The target was a DUF2141 domain-containing protein from Paraglaciecola, possibly a single domain of it.

Target sequence: MSNHCFSADLELTFTTKYPKAGELHIQLFNLGIPIEGKYEWQNIQAISSHAFTMTAARNDSTFTLKNIAPRSLCLRAFLDLNANQVLDKSAMGLPKEPVGLANNPALMFGEPSPDKACFEIQEKDNRQDIALREKKPKKSSYTNPR

Starting antibody Fv, with heavy (HC) and light (LC) chains each numbered sequentially: VH: QVQLQESGPGLVAPSQSLSITCTVSGFSLTDYIVNWVRQPPGKGLEWLGMINIDDDTGYNSALKSRLSISKDNSKSQVFLKMNSLHTDDTARYYCARMKGNTLDYWGQGTTVTVSS VL: DIVLTQSPASLSASVGETVTITCRASGNIGFSLAWYQQKQGKSPQLLVYYAKYLKDGVPSRFSGSGSGTQYSLKINSLQPDDFGSYYCQHRDDRLTFGGGTKLEIK

Predicted structure:
Amino acid sequence: MSNHCFSADLELTFTTKYPKAGELHIQLFNLGIPIEGKYEWQNIQAISSHAFTMTAARNDSTFTLKNIAPRSLCLRAFLDLNANQVLDKSAMGLPKEPVGLANNPALMFGEPSPDKACFEIQEKDNRQDIALREKKPKKSSYTNPR
Amino acid sequence: QVQLQESGPGLVAPSQSLSITCTVSGFSLTDYIVNWVRQPPGKGLEWLGMINIDDDTGYNSALKSRLSISKDNSKSQVFLKMNSLHTDDTARYYCARMKGNTLDYWGQGTTVTVSS
Amino acid sequence: DIVLTQSPASLSASVGETVTITCRASGNIGFSLAWYQQKQGKSPQLLVYYAKYLKDGVPSRFSGSGSGTQYSLKINSLQPDDFGSYYCQHRDDRLTFGGGTKLEIK
Repeated sequence: MSNHCFSADLELTFTTKYPKAGELHIQLFNLGIPIEGKYEWQNIQAISSHAFTMTAARNDSTFTLKNIAPRSLCLRAFLDLNANQVLDKSAMGLPKEPVGLANNPALMFGEPSPDKACFEIQEKDNRQDIALREKKPKKSSYTNPR
Repeated sequence: QVQLQESGPGLVAPSQSLSITCTVSGFSLTDYIVNWVRQPPGKGLEWLGMINIDDDTGYNSALKSRLSISKDNSKSQVFLKMNSLHTDDTARYYCARMKGNTLDYWGQGTTVTVSS
Repeated sequence: DIVLTQSPASLSASVGETVTITCRASGNIGFSLAWYQQKQGKSPQLLVYYAKYLKDGVPSRFSGSGSGTQYSLKINSLQPDDFGSYYCQHRDDRLTFGGGTKLEIK
């Protein structure tokens, strides 16, 4: 992208079914050219990362990212529950922590490819409503007294 | 060279079952997802389902109760079975290899006619 | 589930003309859209992936564009071999095809 005449705000609303406290990490990427006909998150260029505190008191939270250049962006977010600042995944490639993607693409056999999670930044009115999707707690982490 | 070829029964009576075999070459079924797509005469493409490298399957929700997809990696074959056939199931049936999110190679298709 | 709506359903054009066909998605699908060509009596063939990249061997007179919910396939300088049907496609946990566009000579 050449020099731009504007920068814009991006308003992000995250919703959860099972609210939890943690650090919400929002990652922005440039999609670039596919490698061998495929897009993979590890192979696309990160632009920026943003962090916000989420609390367990609400099922939704709204954050604004400022000074975003007019371009195509891809967005992935995760709620860091164990302070490792890295998206944890199961052996099947499913996220261990709540994860959200722009456009809320369906999950199937792991994380959707980045091309599904991209949008254009306009001069104004940039909004994404993103569902954080969570792996339900295993039964063993869910105990009755005795 | 990547090739897929469908083999099916041709003519089948209503209420019976359809079985089609897709034989692939030039790639391994442990590396690529294979999809089934059909096309009724004069109509568009309808996705039927897919089978992943680990044998997980996904199906068209409207047809899910009648469909079964399986494979044999050692024989390089993918199998489509459809039960309780109707005349509306008359179509050309294709198997196709998935790369990324697209179907980059298709078989020639096999025509199945459901008629009494 | 994402629904893809193609328009027009059919069109007639002459050799040498430029045509554009469109695909609209019922929700935002980013750049995750493909185009296929199906010549009369043949299997579909991939033309465009990720909205704008041509499969190897596809002539440069084809171009794909769009993102979000609106996508176009443009064919410059139509050749006799270009007549047939065109389909857009998206994948999430399932594959969805558009209804198709039949491109007929004259």

All structures and outcomes below were computed, and none was measured in an experiment.

In round 1, LC F31L was predicted to weaken binding sharply. LC Phe31, in CDR-L1, had rested against target Leu31, Ser72 and Cys118 and shared a backbone hydrogen bond with target Asp115. With leucine, the complex could not be modelled reliably, suggesting that a smaller aliphatic group could not replace the broad aromatic ring.

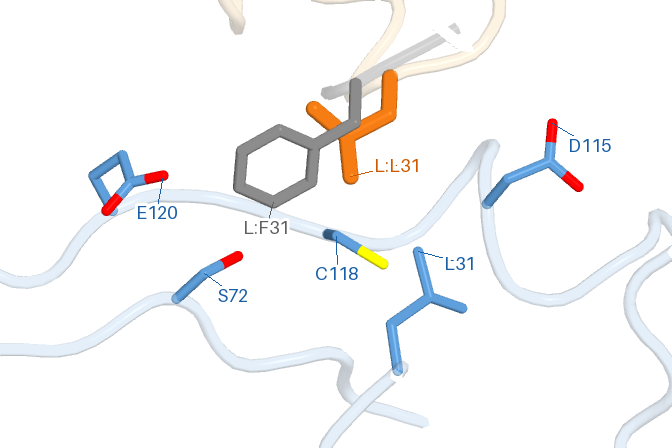
LC F31L near target Leu31, Ser72, Asp115 and Cys118, with the old side chain gray, the new one orange and target residues blue. Each close-up shows one of several predicted models, with close polar atoms joined by dashes; only those that persist from model to model count as bonds in the text.

Round 2 combined HC D56I with LC F31T, and computed binding fell steeply. HC Asp56, in CDR-H2, had only grazed target Phe109, and the variant had no dependable binding mode. Given round 1, losing the LC Phe31 ring was the likelier cause, although the changes were not separated.

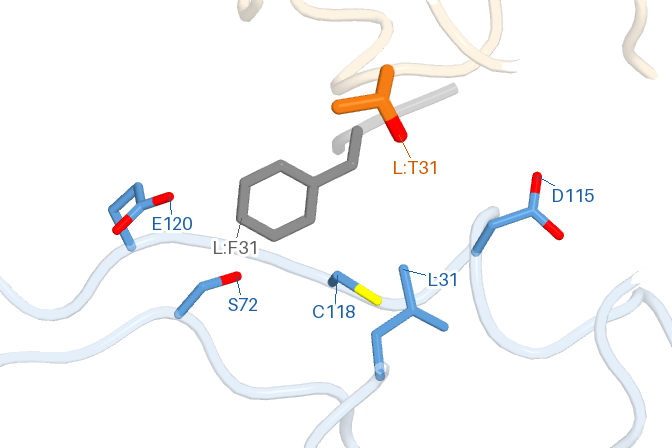
LC F31T with target Leu31, Ser72, Asp115 and Cys118.

HC M98L/LC S32A, in round 3, was predicted to be strongly deleterious, leaving the antibody's placement uncertain. HC Met98, in CDR-H3, had made no consistent target contact. LC Ser32, in CDR-L1, had hydrogen-bonded to target Asp115 and lain against both it and Lys116. Removing its hydroxyl, a good partner for a carboxylate, may have been the costly part.

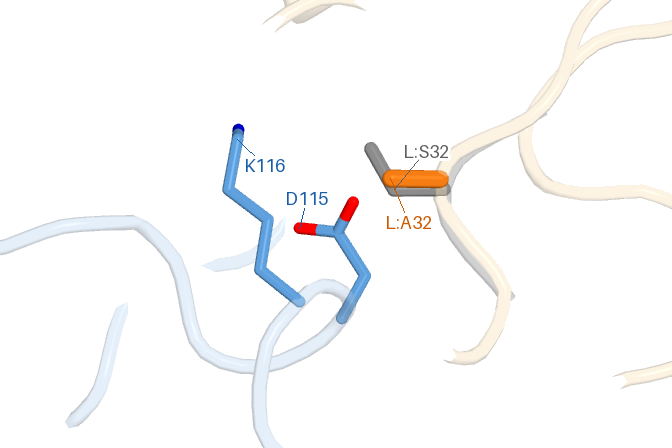
LC S32A overlaid on the earlier pose, beside target Asp115 and Lys116.

Round 4 tested LC Y50W, which was predicted to be very harmful. LC Tyr50, in CDR-L2, had nestled against target Pro34, Lys38, Tyr39 and Asp115 while hydrogen-bonding to the Gly37 backbone. No convincing complex emerged with tryptophan, whose larger ring lacks the hydroxyl and may have fitted these loops poorly.

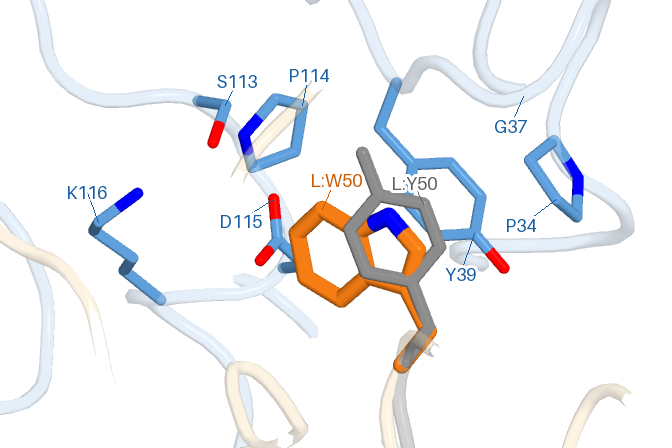
LC Y50W superposed on the earlier pose, near target Pro34, Gly37, Tyr39 and Asp115.

With LC S32L in round 5, computed binding dropped heavily and the docking became unreliable. Leucine could not reproduce the serine's hydrogen bond to target Asp115, and it probably put unwelcome hydrophobic bulk beside that charge and Lys116.

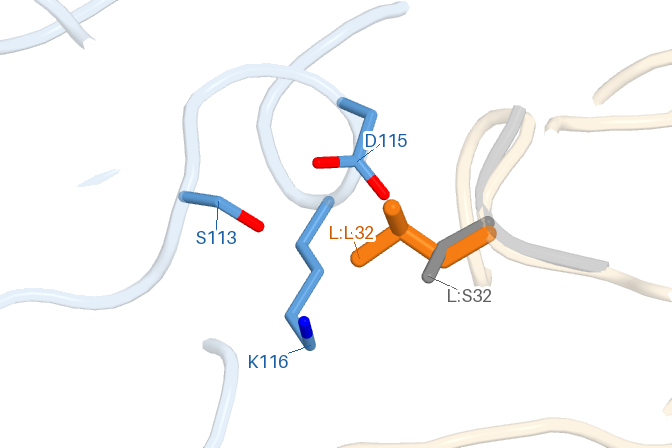
LC S32L in the earlier pose, with target Ser113, Asp115 and Lys116.

Round 6 introduced HC T57P and was predicted to weaken binding. HC Thr57, in CDR-H2, had merely brushed target Phe109, so its contacts did not explain why the variant lacked a clear binding mode. Proline may have distorted the local backbone.

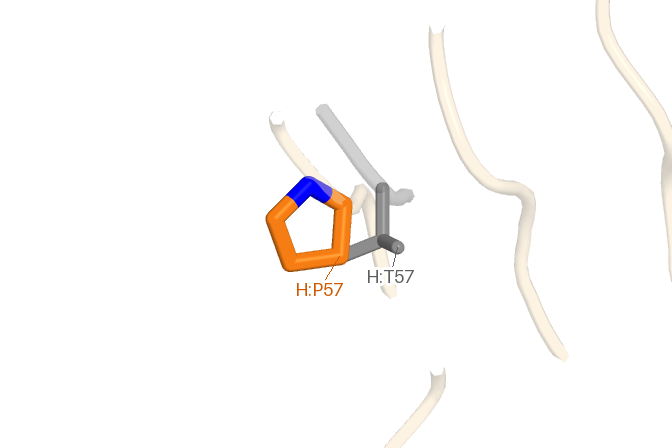
HC T57P, with no target residue near enough to be drawn.

In round 7, HC D54P/G100A was predicted to be deleterious. HC position 54, in CDR-H2, had no stable target contact before or after, and HC position 100, in CDR-H3, stayed in marginal contact with target Gly37 and Lys38. Elsewhere, HC Asn101 lost its hydrogen bonds to target Ser113 and Lys116, and LC Tyr50 lost its bond to the target Gly37 backbone. Both changes restrict backbone freedom, so either could have shifted the loops.

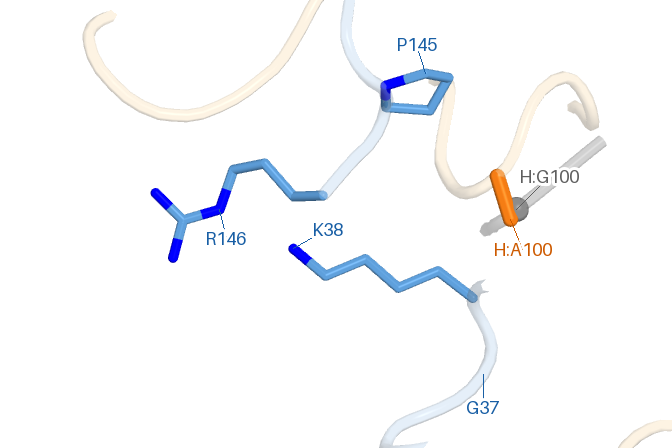
HC G100A with target Gly37, Lys38, Pro145 and Arg146.

LC F31R/Y50R, in round 8, was predicted to weaken binding severely and gave no trustworthy complex. The rings that had met target Leu31 and Pro34, respectively, both gave way to flexible, charged side chains. These probably suited the partly nonpolar surfaces poorly, though their separate effects were unknown.

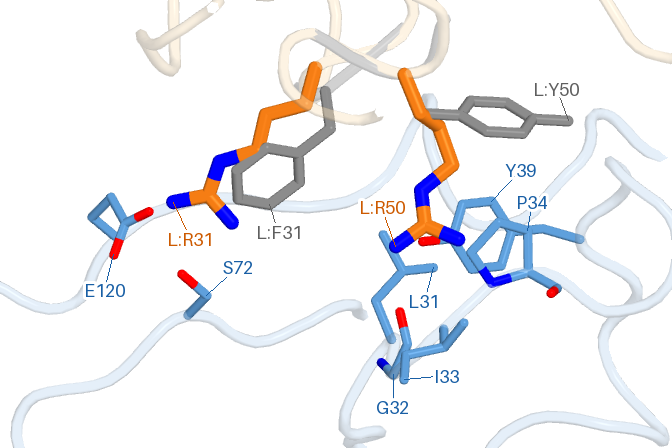
LC F31R/Y50R overlaid on the earlier pose, near target Leu31, Pro34, Tyr39 and Ser72.

Round 9 made LC Y50L, and computed binding went far down, with no well-defined pose. Leucine offered neither a flat ring for target Pro34 and Tyr39 nor a hydroxyl for the Gly37 backbone. Together with the tryptophan result, this suggested that the site depended on tyrosine's particular shape and polarity.

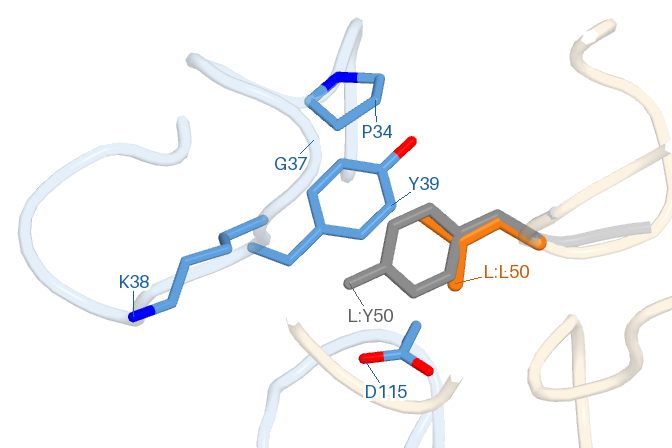
LC Y50L in the earlier pose, with target Pro34, Gly37, Lys38, Tyr39 and Asp115.

In round 10, HC I33M was predicted to strengthen binding. HC Ile33, in CDR-H1, had not consistently reached the target, whereas methionine packed against target Phe109. Its longer, unbranched side chain plausibly bridged the gap to the ring. This variant replaced the starting design as the current lead.

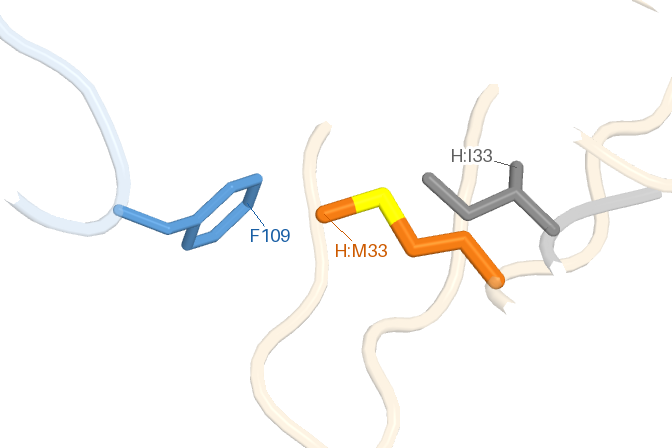
HC I33M beside target Phe109.

Round 11 added HC M98L/K99L, which was predicted to be beneficial and was carried forward in the current lead. HC position 98 still had no lasting target contact. HC Lys99 had hydrogen-bonded to the target Glu36 backbone, while leucine instead leaned on target Lys38. Nonpolar contact with that lysine, or removal of a like charge near it, may have helped, but neither change was tested alone.

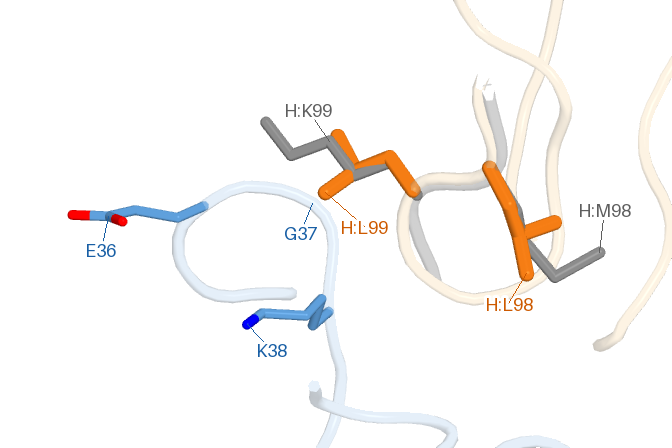
HC M98L/K99L with target Glu36, Gly37 and Lys38.

LC S32Y, in round 12, was predicted to be highly harmful relative to the current lead, in which LC Ser32 hydrogen-bonded to both target Asp115 and Lys116. Tyrosine left the binding mode unresolved. It carries its hydroxyl much farther out, so the site apparently needed a small polar residue.

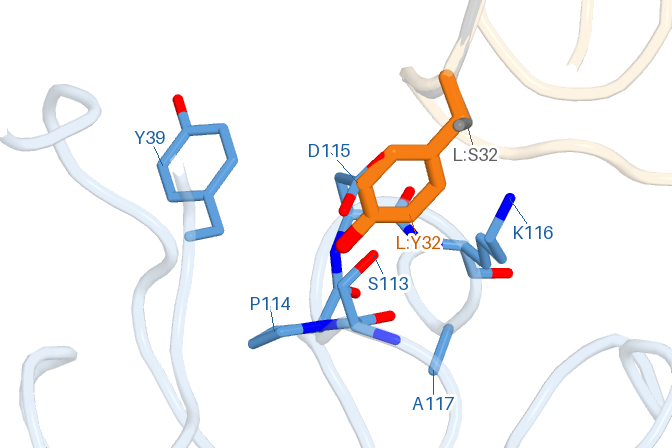
LC S32Y superposed on the earlier pose, near target Tyr39, Ser113, Asp115 and Lys116.

Round 13 paired HC Y32D/N52T, and computed binding went down. HC position 32, in CDR-H1, had no persistent target contact in either design, and HC position 52, in CDR-H2, only skimmed target Tyr142 in both. The contacts did not account for the decline.

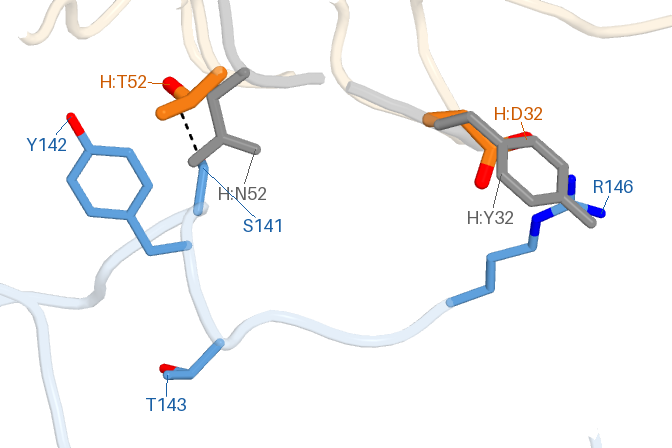
HC Y32D/N52T with target Ser141, Tyr142, Thr143 and Arg146.

In round 14, HC N101D/LC R91F was predicted to be strongly deleterious, and no reliable complex was obtained. HC Asn101, in CDR-H3, had hydrogen-bonded to target Ser113 and Asp115, and LC Arg91, in CDR-L3, had made a backbone hydrogen bond with target Lys116. The new aspartate may have repelled target Asp115, or the phenylalanine may have disturbed CDR-L3.

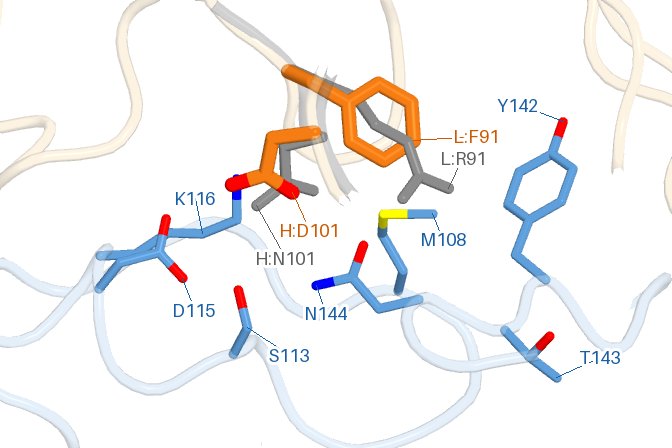
HC N101D/LC R91F overlaid on the earlier pose, near target Met108, Ser113, Asp115 and Lys116.

The best design overall came from round 11 and carried HC I33M/M98L/K99L. Its interface was modelled with confidence, and its predicted binding was much stronger than at the start.

Final sequence: VH: QVQLQESGPGLVAPSQSLSITCTVSGFSLTDYMVNWVRQPPGKGLEWLGMINIDDDTGYNSALKSRLSISKDNSKSQVFLKMNSLHTDDTARYYCARLLGNTLDYWGQGTTVTVSS VL: DIVLTQSPASLSASVGETVTITCRASGNIGFSLAWYQQKQGKSPQLLVYYAKYLKDGVPSRFSGSGSGTQYSLKINSLQPDDFGSYYCQHRDDRLTFGGGTKLEIK

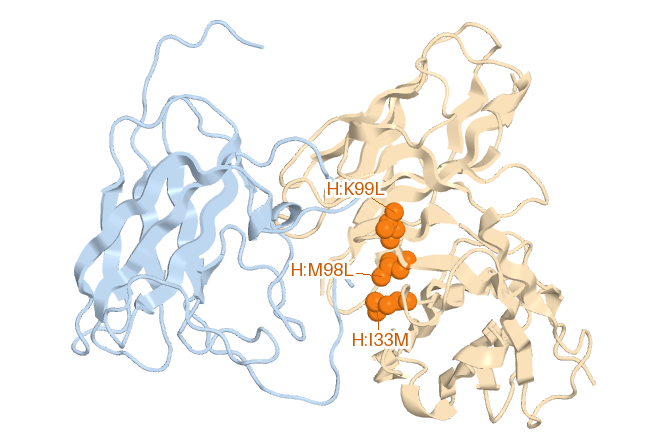
The final complex, with the target pale blue, the antibody pale orange and side chains that differ from the start as orange spheres.

Against this target, the predictions favored keeping the light-chain core: LC Phe31 as an aromatic ring on target Leu31, Ser72 and Cys118, LC Ser32 as a small polar partner for target Asp115 and Lys116, and LC Tyr50 as a ring on target Pro34 and Tyr39 with a hydrogen bond to the Gly37 backbone. They were also consistent with keeping a neutral amide at HC Asn101, facing target Ser113 and Asp115, and retaining LC Arg91, although those positions were only changed together.

Predicted gains came from flexible or aliphatic nonpolar side chains at the heavy-chain edge: HC Met33, whose contact with target Phe109 was seen when it was introduced, and the HC Leu98/Leu99 pair, with the latter on target Lys38. The predictions argued against replacing either core ring, adding bulk or losing the hydroxyl at LC Ser32, and placing proline at HC position 57 or, at least alongside HC G100A, at HC position 54.